Student: The target is large ribosomal subunit protein mL46, from Hypocreales: MTASSWGPKAAQAVLSTSPNLCARCASSSSIPRYPARLYSSLAAAVARTPTDTSTPAPTSSPPPYDVRSGVILTRPPLVTRKLHPFENAFFFYQKRLEERLNTPFITGIYFKPDTARRLDWNIKVQERKGTVAKELGVYNGKSSQAWDDELKVGDELSNQETIVKSLLRDAEARVSDDAEIIAPEDVIPVEPPADRVTEADRKGDVQRLDRQLDRTLYLVVKGKDGWGFPADVIPKDENLHESAKRVLDQAAGVNMNTWIVSRVPVAHVVSRPKTTTDGVVEKKGEKTFFIKGRIMAGQADLKDNPFGYTEFKWLTREELEKELPKDYWKGVRNMMTDR

The starting design is a 94-residue minibinder: GDHLYRLLRRVHDVLHDYIYYGEYSDEEVYYRILDIIHRYADPAYTIESALRHIKFLFFFFFDDDDDDDDDRRRFLRRLYRRLERYFLRYIKYS

Predicted structure:
């Protein structure tokens, strides 16, 4: 039996996808779990590599390297990928099975009486003449036609357009926060979703973020040595993730709202030092460690950046392979998803 | 499925830490939940089911006339509406 215990009982019921003993409720754990141990141990390993103090006086030194921090800034997919017909049938079957096996929705558990939310729910249920299960058809496991709808591929109820229309209708506010029914002329329609293929796709505008909506886009900038991710040398008073955040803000500007996903590097690239035949270092090597970030709003702005970046692009994985130098690409490709 | 359970558990943990331990600013809560949904958006049907379940999760836990903190309740309603508008604009479910 799913959790009917104390605390946020409906949340426990929603979180239980099969009969089980209650998952932890909000008040059952007194010790919060933090990911600090994972990212701190990896960051410490990176920080320790260049600072080994066990060798106070080397008689000869390897070619020197600068340690740099960079940001791989992503725009994640904003829409789902298109499904193969077999996948559509499989996910439809899985959806129908989950609906029949999940705990039925019980309004008394989810809504207190006389609330605006319960009134809003009741209006919408009355309009669709039943529960969510009625939208998918009436199921009778004892009839001779039981399971017929699970065997049909491409049923209208599995149609994505029908699902989107249902979600838009459910999102309309029909009751105000003061529990008053909103007159039909005053109902604010919910904006429909954008087209999957945008104007930016049609123009090939690689500077816009509304291109390739079902793919991950990666921010690259053009510097002195060509295209790459924003990066700079780690000063002695910063750690890896601090430098990555600073570099991002300085290189691509303050007109973005970004989120650093993890303090752990996801990729690195190495550029070997250049020395003369006499062993004199002409150009230090570079080891660049990349932190992953995500853009949430806004756009890159290279104005007044201190690194000399002149252009930016938002590119898919395949486009990056064509644009980045081969050795650079090899260093970063494994962190990139197929989407 | 398993992706739906993981998504709902992670969203619940973020809200729990915000409500009971004072973790995260209001804006951080939004971005953390948005990140969770984006990571678990594949396969496509999971997004549609997740939004329906998250809607009920928010409304059951935080739509209570007897709540001790009306400002927290209003914030959570706005948070859900903000998440809903974002995903309805860009996410087509299958």
């Amino acid at each position: 039996m799913t959790a009917s215990s104390w605390g946020p009982k409906a949340a426990q019921a929603v979180l239980s996808t099969s009969p089980n003993l209650c998952a932890r409720c909000a008040s059952s754990s007194s010790i919060p779990r933090y990911p600090a141990r994972l990212y701190s141990s990896l960051a410490a390993a990176v920080a320790r590599t260049p600072t080994d103090t066990s060798t106070p006086a080397p008689t000869s030194s390897p070619p020197p390297y600068d340690v740099r921090s960079g940001v791989i800034l992503t725009r994640p997919p904003l829409v789902t990928r298109k499904l193969h017909p077999f996948e559509n049938a499989f996910f439809f079957y899985q959806k129908r099975l989950e609906e029949r096996l999940n705990t039925p929705f019980i309004t008394g558990i989810y809504f207190k009486p006389d609330t605006a939310r319960r009134l809003d729910w009741n209006i919408k249920v009355q309009e669709r003449k039943g529960t969510v299960a009625k939208e998918l058809g009436v199921y009778n496991g004892k009839s001779s036609q039981a399971w017929d709808d699970e065997l049909k591929v491409g049923d209208e109820l599995s149609n994505q357009e029908t699902i989107v229309k249902s979600l838009l209708r459910d999102a309309e506010a029909r009751v105000s926060d003061d529990a008053e029914i909103i007159a039909p002329e005053d109902v604010i329609p919910v904006e429909p979703p954008a087209d999957r293929v945008t104007e930016a796709d049609r123009k090939g505008d690689v500077q816009r973020l509304d291109r390739q909506l079902d793919r991950t886009l990666y921010l690259v900038v053009k510097g002195k040595d060509g295209w790459g991710f924003p990066a700079d040398v780690i000063p002695k008073d910063e750690n890896l993730h601090e430098s990555a955040k600073r570099v991002l803000d300085q290189a691509a500007g303050v007109n973005m709202n970004t989120w650093i996903v993890s303090r752990v590097p996801v990729a690195h690239v190495v550029s070997r030092p250049k020395t003369t035949t006499d062993g004199v270092v002409e150009k230090k090597g570079e080891k660049t460690f990349f932190i992953k970030g995500r853009i949430m709003a806004g756009q890159a702005d290279l104005k007044d950046n201190p690194f000399g970046y002149t252009e930016f692009k938002w590119l898919t994985r395949e486009e990056l392979e064509k644009e980045l130098p081969k050795d650079y690409w090899k260093g970063v490709r494994n962190m990139m998803t197929d989407r | 499925g398993d992706h739906l359970y993981r998504l709902l558990r992670r969203v619940h943990d973020v809200l729990h830490d915000y409500i009971y331990y004072g973790e995260y600013s209001d804006e951080e809560v939004y971005y953390r939940i948005l990140d969770i949904i984006h990571r678990y958006a594949d396969p496509a049907y999971t997004i549609e089911s997740a939004l329906r379940h998250i809607k009920f999760l928010f409304f059951f836990f935080f739509d209570d006339d007897d709540d001790d903190d009306d400002d927290r309740r209003r914030f959570l309603r706005r948070l859900y509406r903000r998440l809903e508008r974002y995903f309805l604009r860009y996410i087509k479910y299958s």

What is the site like?

Tutor: It spans helices, loops and some strand residues, mixing hydrophobic patches with charged side chains. All the structures and changes in binding here come from computation, not measurement.

Student: Take E23K, F59G and E84R. Binder E23 has no stable partner, F59 rests on target R117, and E84 on target A171.

Tutor: Predicted affinity is lower, and the mutant cannot be placed reliably. Glycine may weaken helix 3, but either charge reversal could also be responsible.

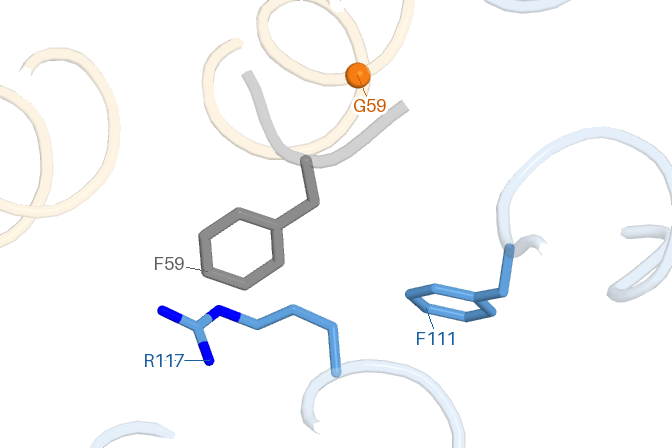
F59G overlaid on the parent's pose, with the old side chain gray, the new residue orange, and target F111 and R117 blue. Each close-up shows one of several predicted models, with close polar atoms joined by dashes; a bond that most other predictions lack is treated as absent in the text.

Student: What about H16Y with K92H? Binder H16 makes no lasting contact, while K92, in the tail, lies against target P193.

Tutor: The pair is predicted to be helpful and becomes the parent. Y16 stays unengaged, but H92 meets target V79 and R196 and hydrogen-bonds to A194's backbone, while its own backbone bonds to T80. The binder shifts, bringing its Y45 to target N88 and F92. The contacts suggest histidine matters more, though neither substitution is isolated.

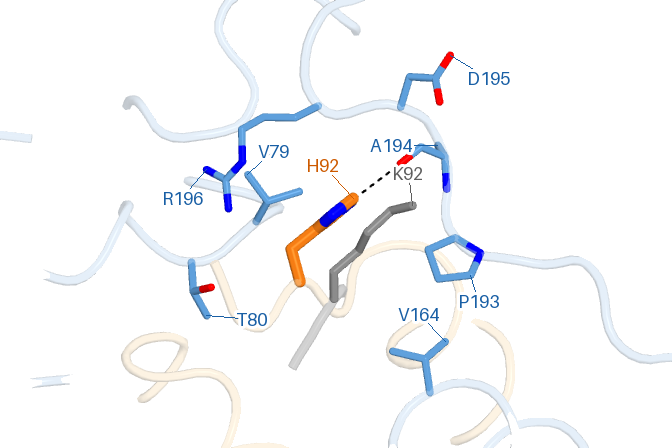
K92H with target V79, T80, P193, A194 and R196.

Student: Binder Y45, in helix 3, now hydrogen-bonds to target N88 and nestles against F91, F92 and K95. What does Y45R do?

Tutor: It is predicted to be harmful. Arginine finds no regular partner, and the neighboring binder residues lose contacts with target R339, L83 and T80. A flexible cation probably fits poorly in an aromatic patch beside a lysine.

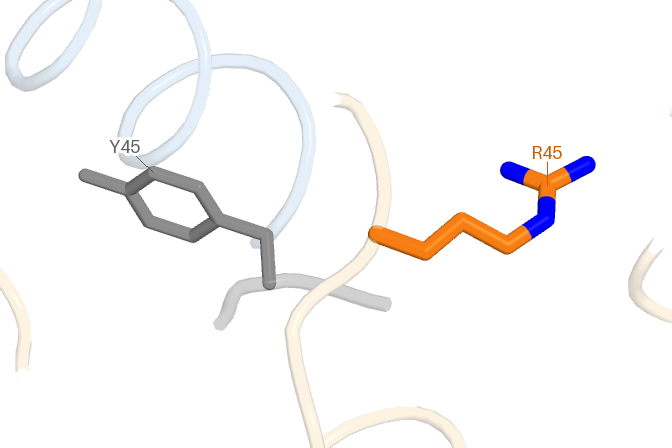
Y45R, with the parent overlaid on the new pose and no target residue near enough to draw.

Student: And Y45Q, replacing that same ring?

Tutor: Predicted affinity is lower, with no dependable pose. Glutamine can hydrogen-bond and is uncharged, so the two mutants together suggest that the ring's packing matters.

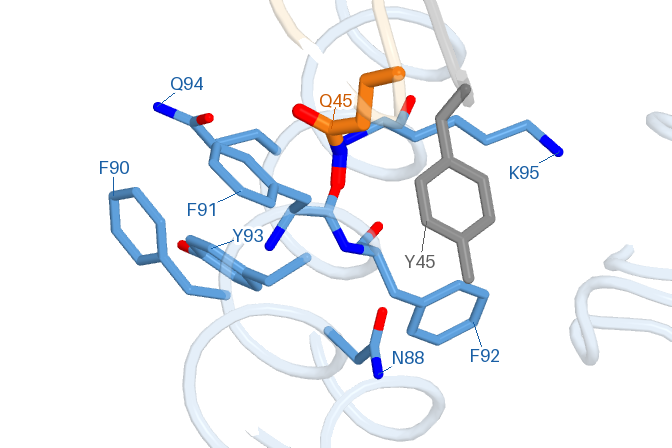
Y45Q with target N88, F91, F92 and K95.

Student: Binder Y90, in helix 4, sits against target L78 and V79. How does Y90M fare?

Tutor: Predicted affinity is much higher, making this the parent. Methionine keeps both partners, and its backbone now hydrogen-bonds with target T80. Binder Y93's backbone trades target Q160 for N88. A slimmer, flexible hydrophobic side chain may let the two main chains approach and pair.

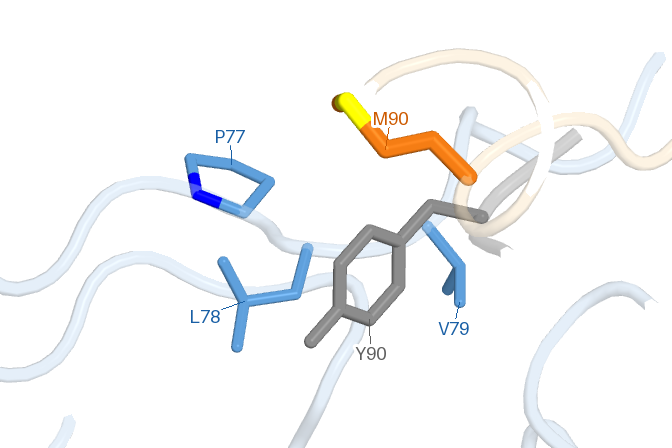
Y90M with target P77, L78 and V79.

Student: Consider P43T, K55E and S94D. Binder loop residue P43 touches target L83 and F91, K55 grazes target W121, and terminal S94 only brushes target residues including L83, Q160 and R196.

Tutor: Together they are predicted to be helpful, and all are carried forward. T43 lies against target R81 and L83, and E55 forms a salt bridge with target R117. D94 bridges to target R196, its backbone bonding to L83 and Q160. Placing acids beside arginines plausibly helps, but the credit cannot be divided.

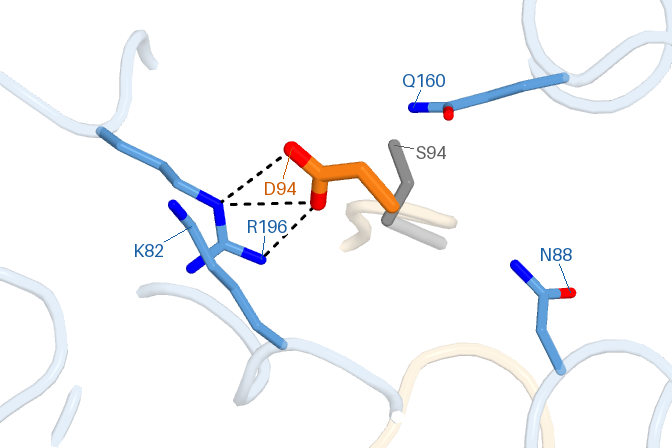
S94D with target K82, N88, Q160 and R196.

Student: What happens with M90E, where methionine touches target L78 and V79 and pairs with T80's backbone?

Tutor: It is predicted to be very harmful, and no trustworthy pose emerges. Burying a carboxylate against hydrophobic residues is probably too costly, whereas tyrosine and methionine both offer nonpolar surface.

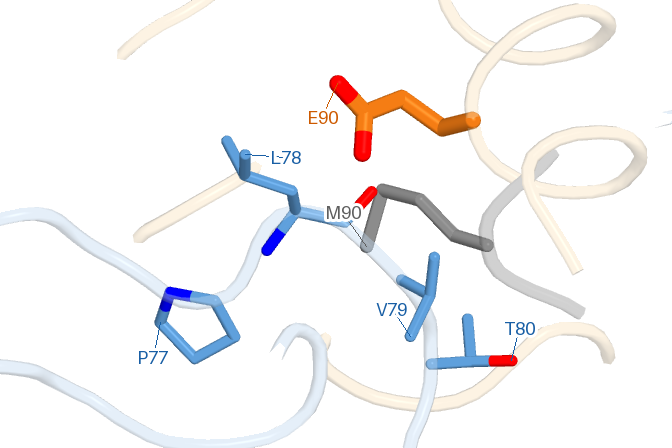
M90E with target L78, V79 and T80.

Student: Binder F56, in helix 3, leans on target I109 and Y110. What about F56L?

Tutor: It is predicted to be harmless, without improving on the parent, which stays. Leucine loses those contacts, while binder R89 gains a hydrogen bond to the backbone of target P192. Either the ring contributes little or the shifted pose compensates.

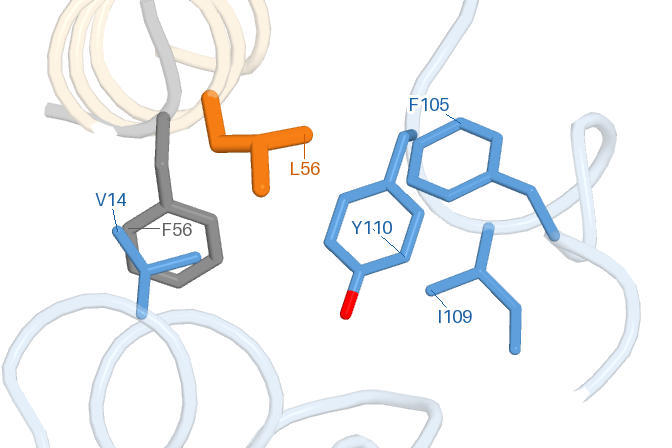
F56L with target V14, F105, I109 and Y110.

Student: Now F60I, R78S and E84R. Binder F60 skims target W6 and I109, R78 salt-bridges to target D177, and E84 touches target A171.

Tutor: This mutant has lower predicted affinity. I60 settles against target I109 and Y110, and R84 keeps A171, but S78 loses the bridge. Binder R73 and R77 also lose contacts, so a loosened helix 4 is one possible explanation.

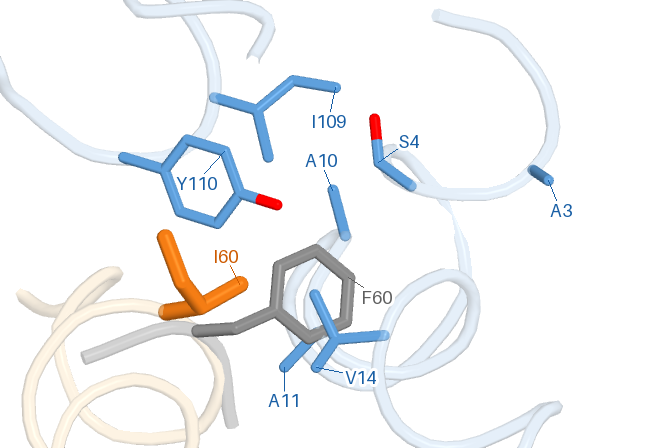
F60I with target A10, A11, I109 and Y110.

Student: Suppose F56L comes with D63R. Binder F56 touches target I109 and Y110, and the backbone of loop residue D63 hydrogen-bonds to target K112.

Tutor: The combination is predicted to be harmful. L56 moves to target F105 and R63 to target Y110, while binder R52 and E55 lose their salt bridges to E98 and R117. Since F56L alone looks neutral, suspicion falls on D63R or the pairing, perhaps because this part of the target is already positive.

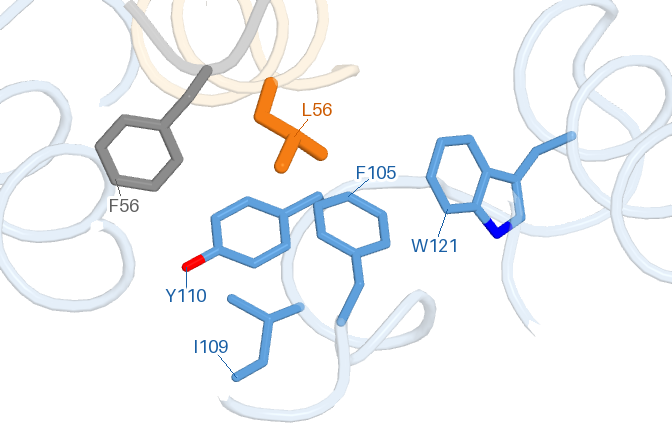
F56L with target F105, I109, Y110 and W121.

Student: How about T43E, R78G and L88V? Binder T43 contacts target R81 and L83, R78 pairs with target D177, and L88 fits against target L167 and L168.

Tutor: Predicted affinity is far lower. None of the new residues holds a contact. Glycine and valine both favor helices less than the residues they replace, and valine may be too short for the leucine patch, though their separate effects are unknown.

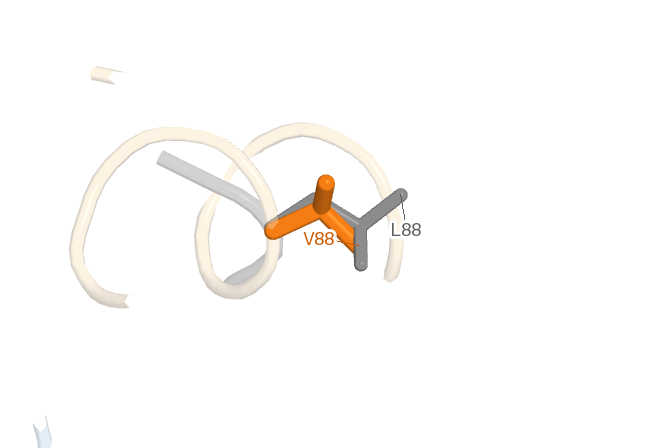
L88V, with the parent overlaid on the new pose and no target residue within drawing range.

Student: And D65E with Y86M? Binder loop residue D65 rests on target K112, while Y86, in helix 4, hardly reaches target P76 and L78.

Tutor: They are predicted to be strongly harmful. Neither new side chain engages, and the binder shifts, losing the bridge from its E55 to target R117. The modest original contacts do not explain so large an effect.

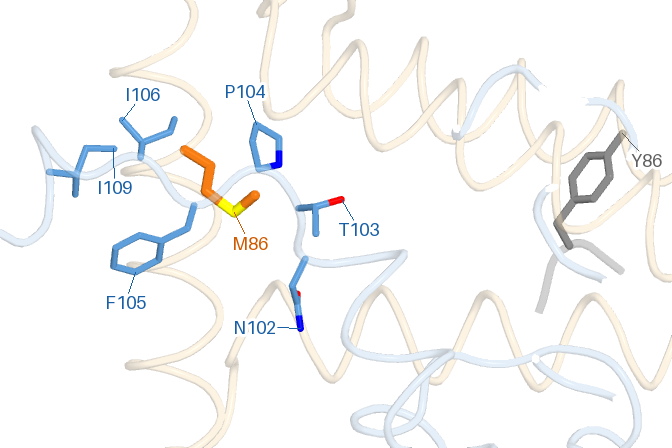
Y86M, with the parent overlaid on the new pose, near target P104, F105, I106 and I109.

Student: Take H12L and D35Y. Binder H12 has no consistent partner, and D35, in helix 2, just grazes target W259, V261 and R294.

Tutor: Predicted affinity is essentially unchanged, so the parent stays. L12 remains free, while Y35 lies against target W259 and V261. Any gain may be offset as binder R52 nears the like-charged target K95.

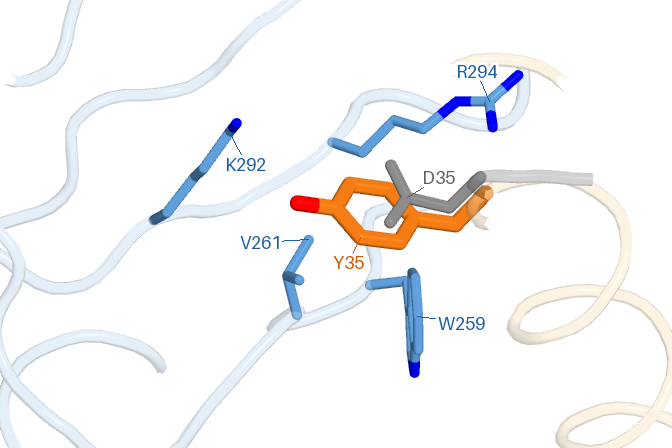
D35Y with target W259, V261, K292 and R294.

Student: What of D35W, T46M and Y93S? Binder D35 has those same light contacts, and T46 touches target F91. Y93 lies across target Q160, I163, V164 and L167, its backbone bonded to N88.

Tutor: Much lower affinity is predicted. W35 meets target R294 and M46 keeps F91, but S93 touches only target E161 and V164. Losing the ring's hydrophobic coverage is a plausible cause, although the bulkier residues elsewhere could contribute.

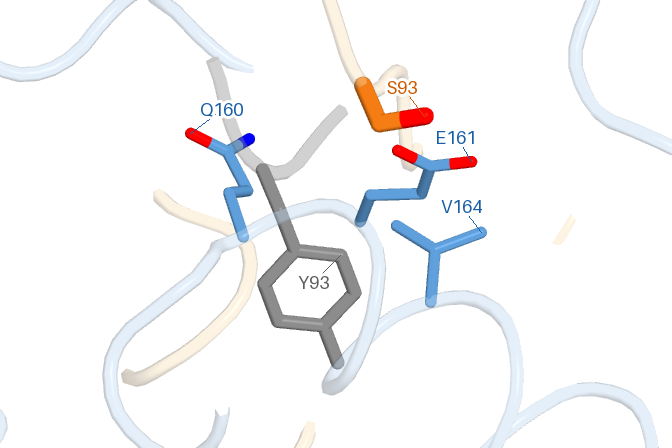
Y93S, with the parent overlaid on the new pose, beside target Q160, E161 and V164.

Student: And Y93F alone, on that same stretch of target helix?

Tutor: That substitution is predicted to be harmless, though it is not adopted. Phenylalanine keeps the same packing partners, and its backbone bonds to target N88 and Q160. The hydroxyl therefore seems dispensable.

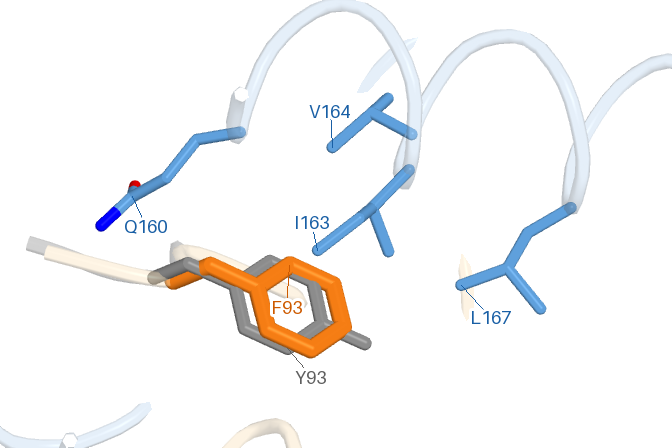
Y93F with target Q160, I163, V164 and L167.

Student: Which design comes out best?

Tutor: The parent carrying H16Y, P43T, K55E, Y90M, K92H and S94D, with a confidently modelled interface and much higher predicted affinity than the start: GDHLYRLLRRVHDVLYDYIYYGEYSDEEVYYRILDIIHRYADTAYTIESALRHIEFLFFFFFDDDDDDDDDRRRFLRRLYRRLERYFLRMIHYD

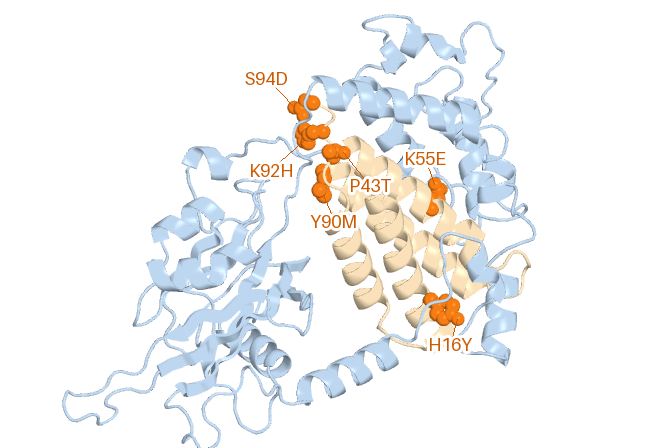
The final complex, with the target pale blue, the binder pale orange and the substituted side chains as orange spheres.

Student: So what does this target want from a binder?

Tutor: The predictions favor a closely fitted C-terminal end. The clearest gain is methionine at binder position 90, against target L78 and V79, with its backbone paired to T80. Nearby, they favor an aromatic ring at 93 and, on evidence from combined substitutions, leucine at 88, histidine at 92 and aspartate at 94.

Elsewhere, they favor binder Y45 against target F91 and F92. Complementary charges line the modelled interface, with binder E55 facing target R117 and the arginines of helix 4 facing target D177 and D178.

They disfavor glutamate at binder position 90, arginine or glutamine at 45, and combinations that shrink 78, 88 or 93, put arginine at 63, or alter 65 and 86 together.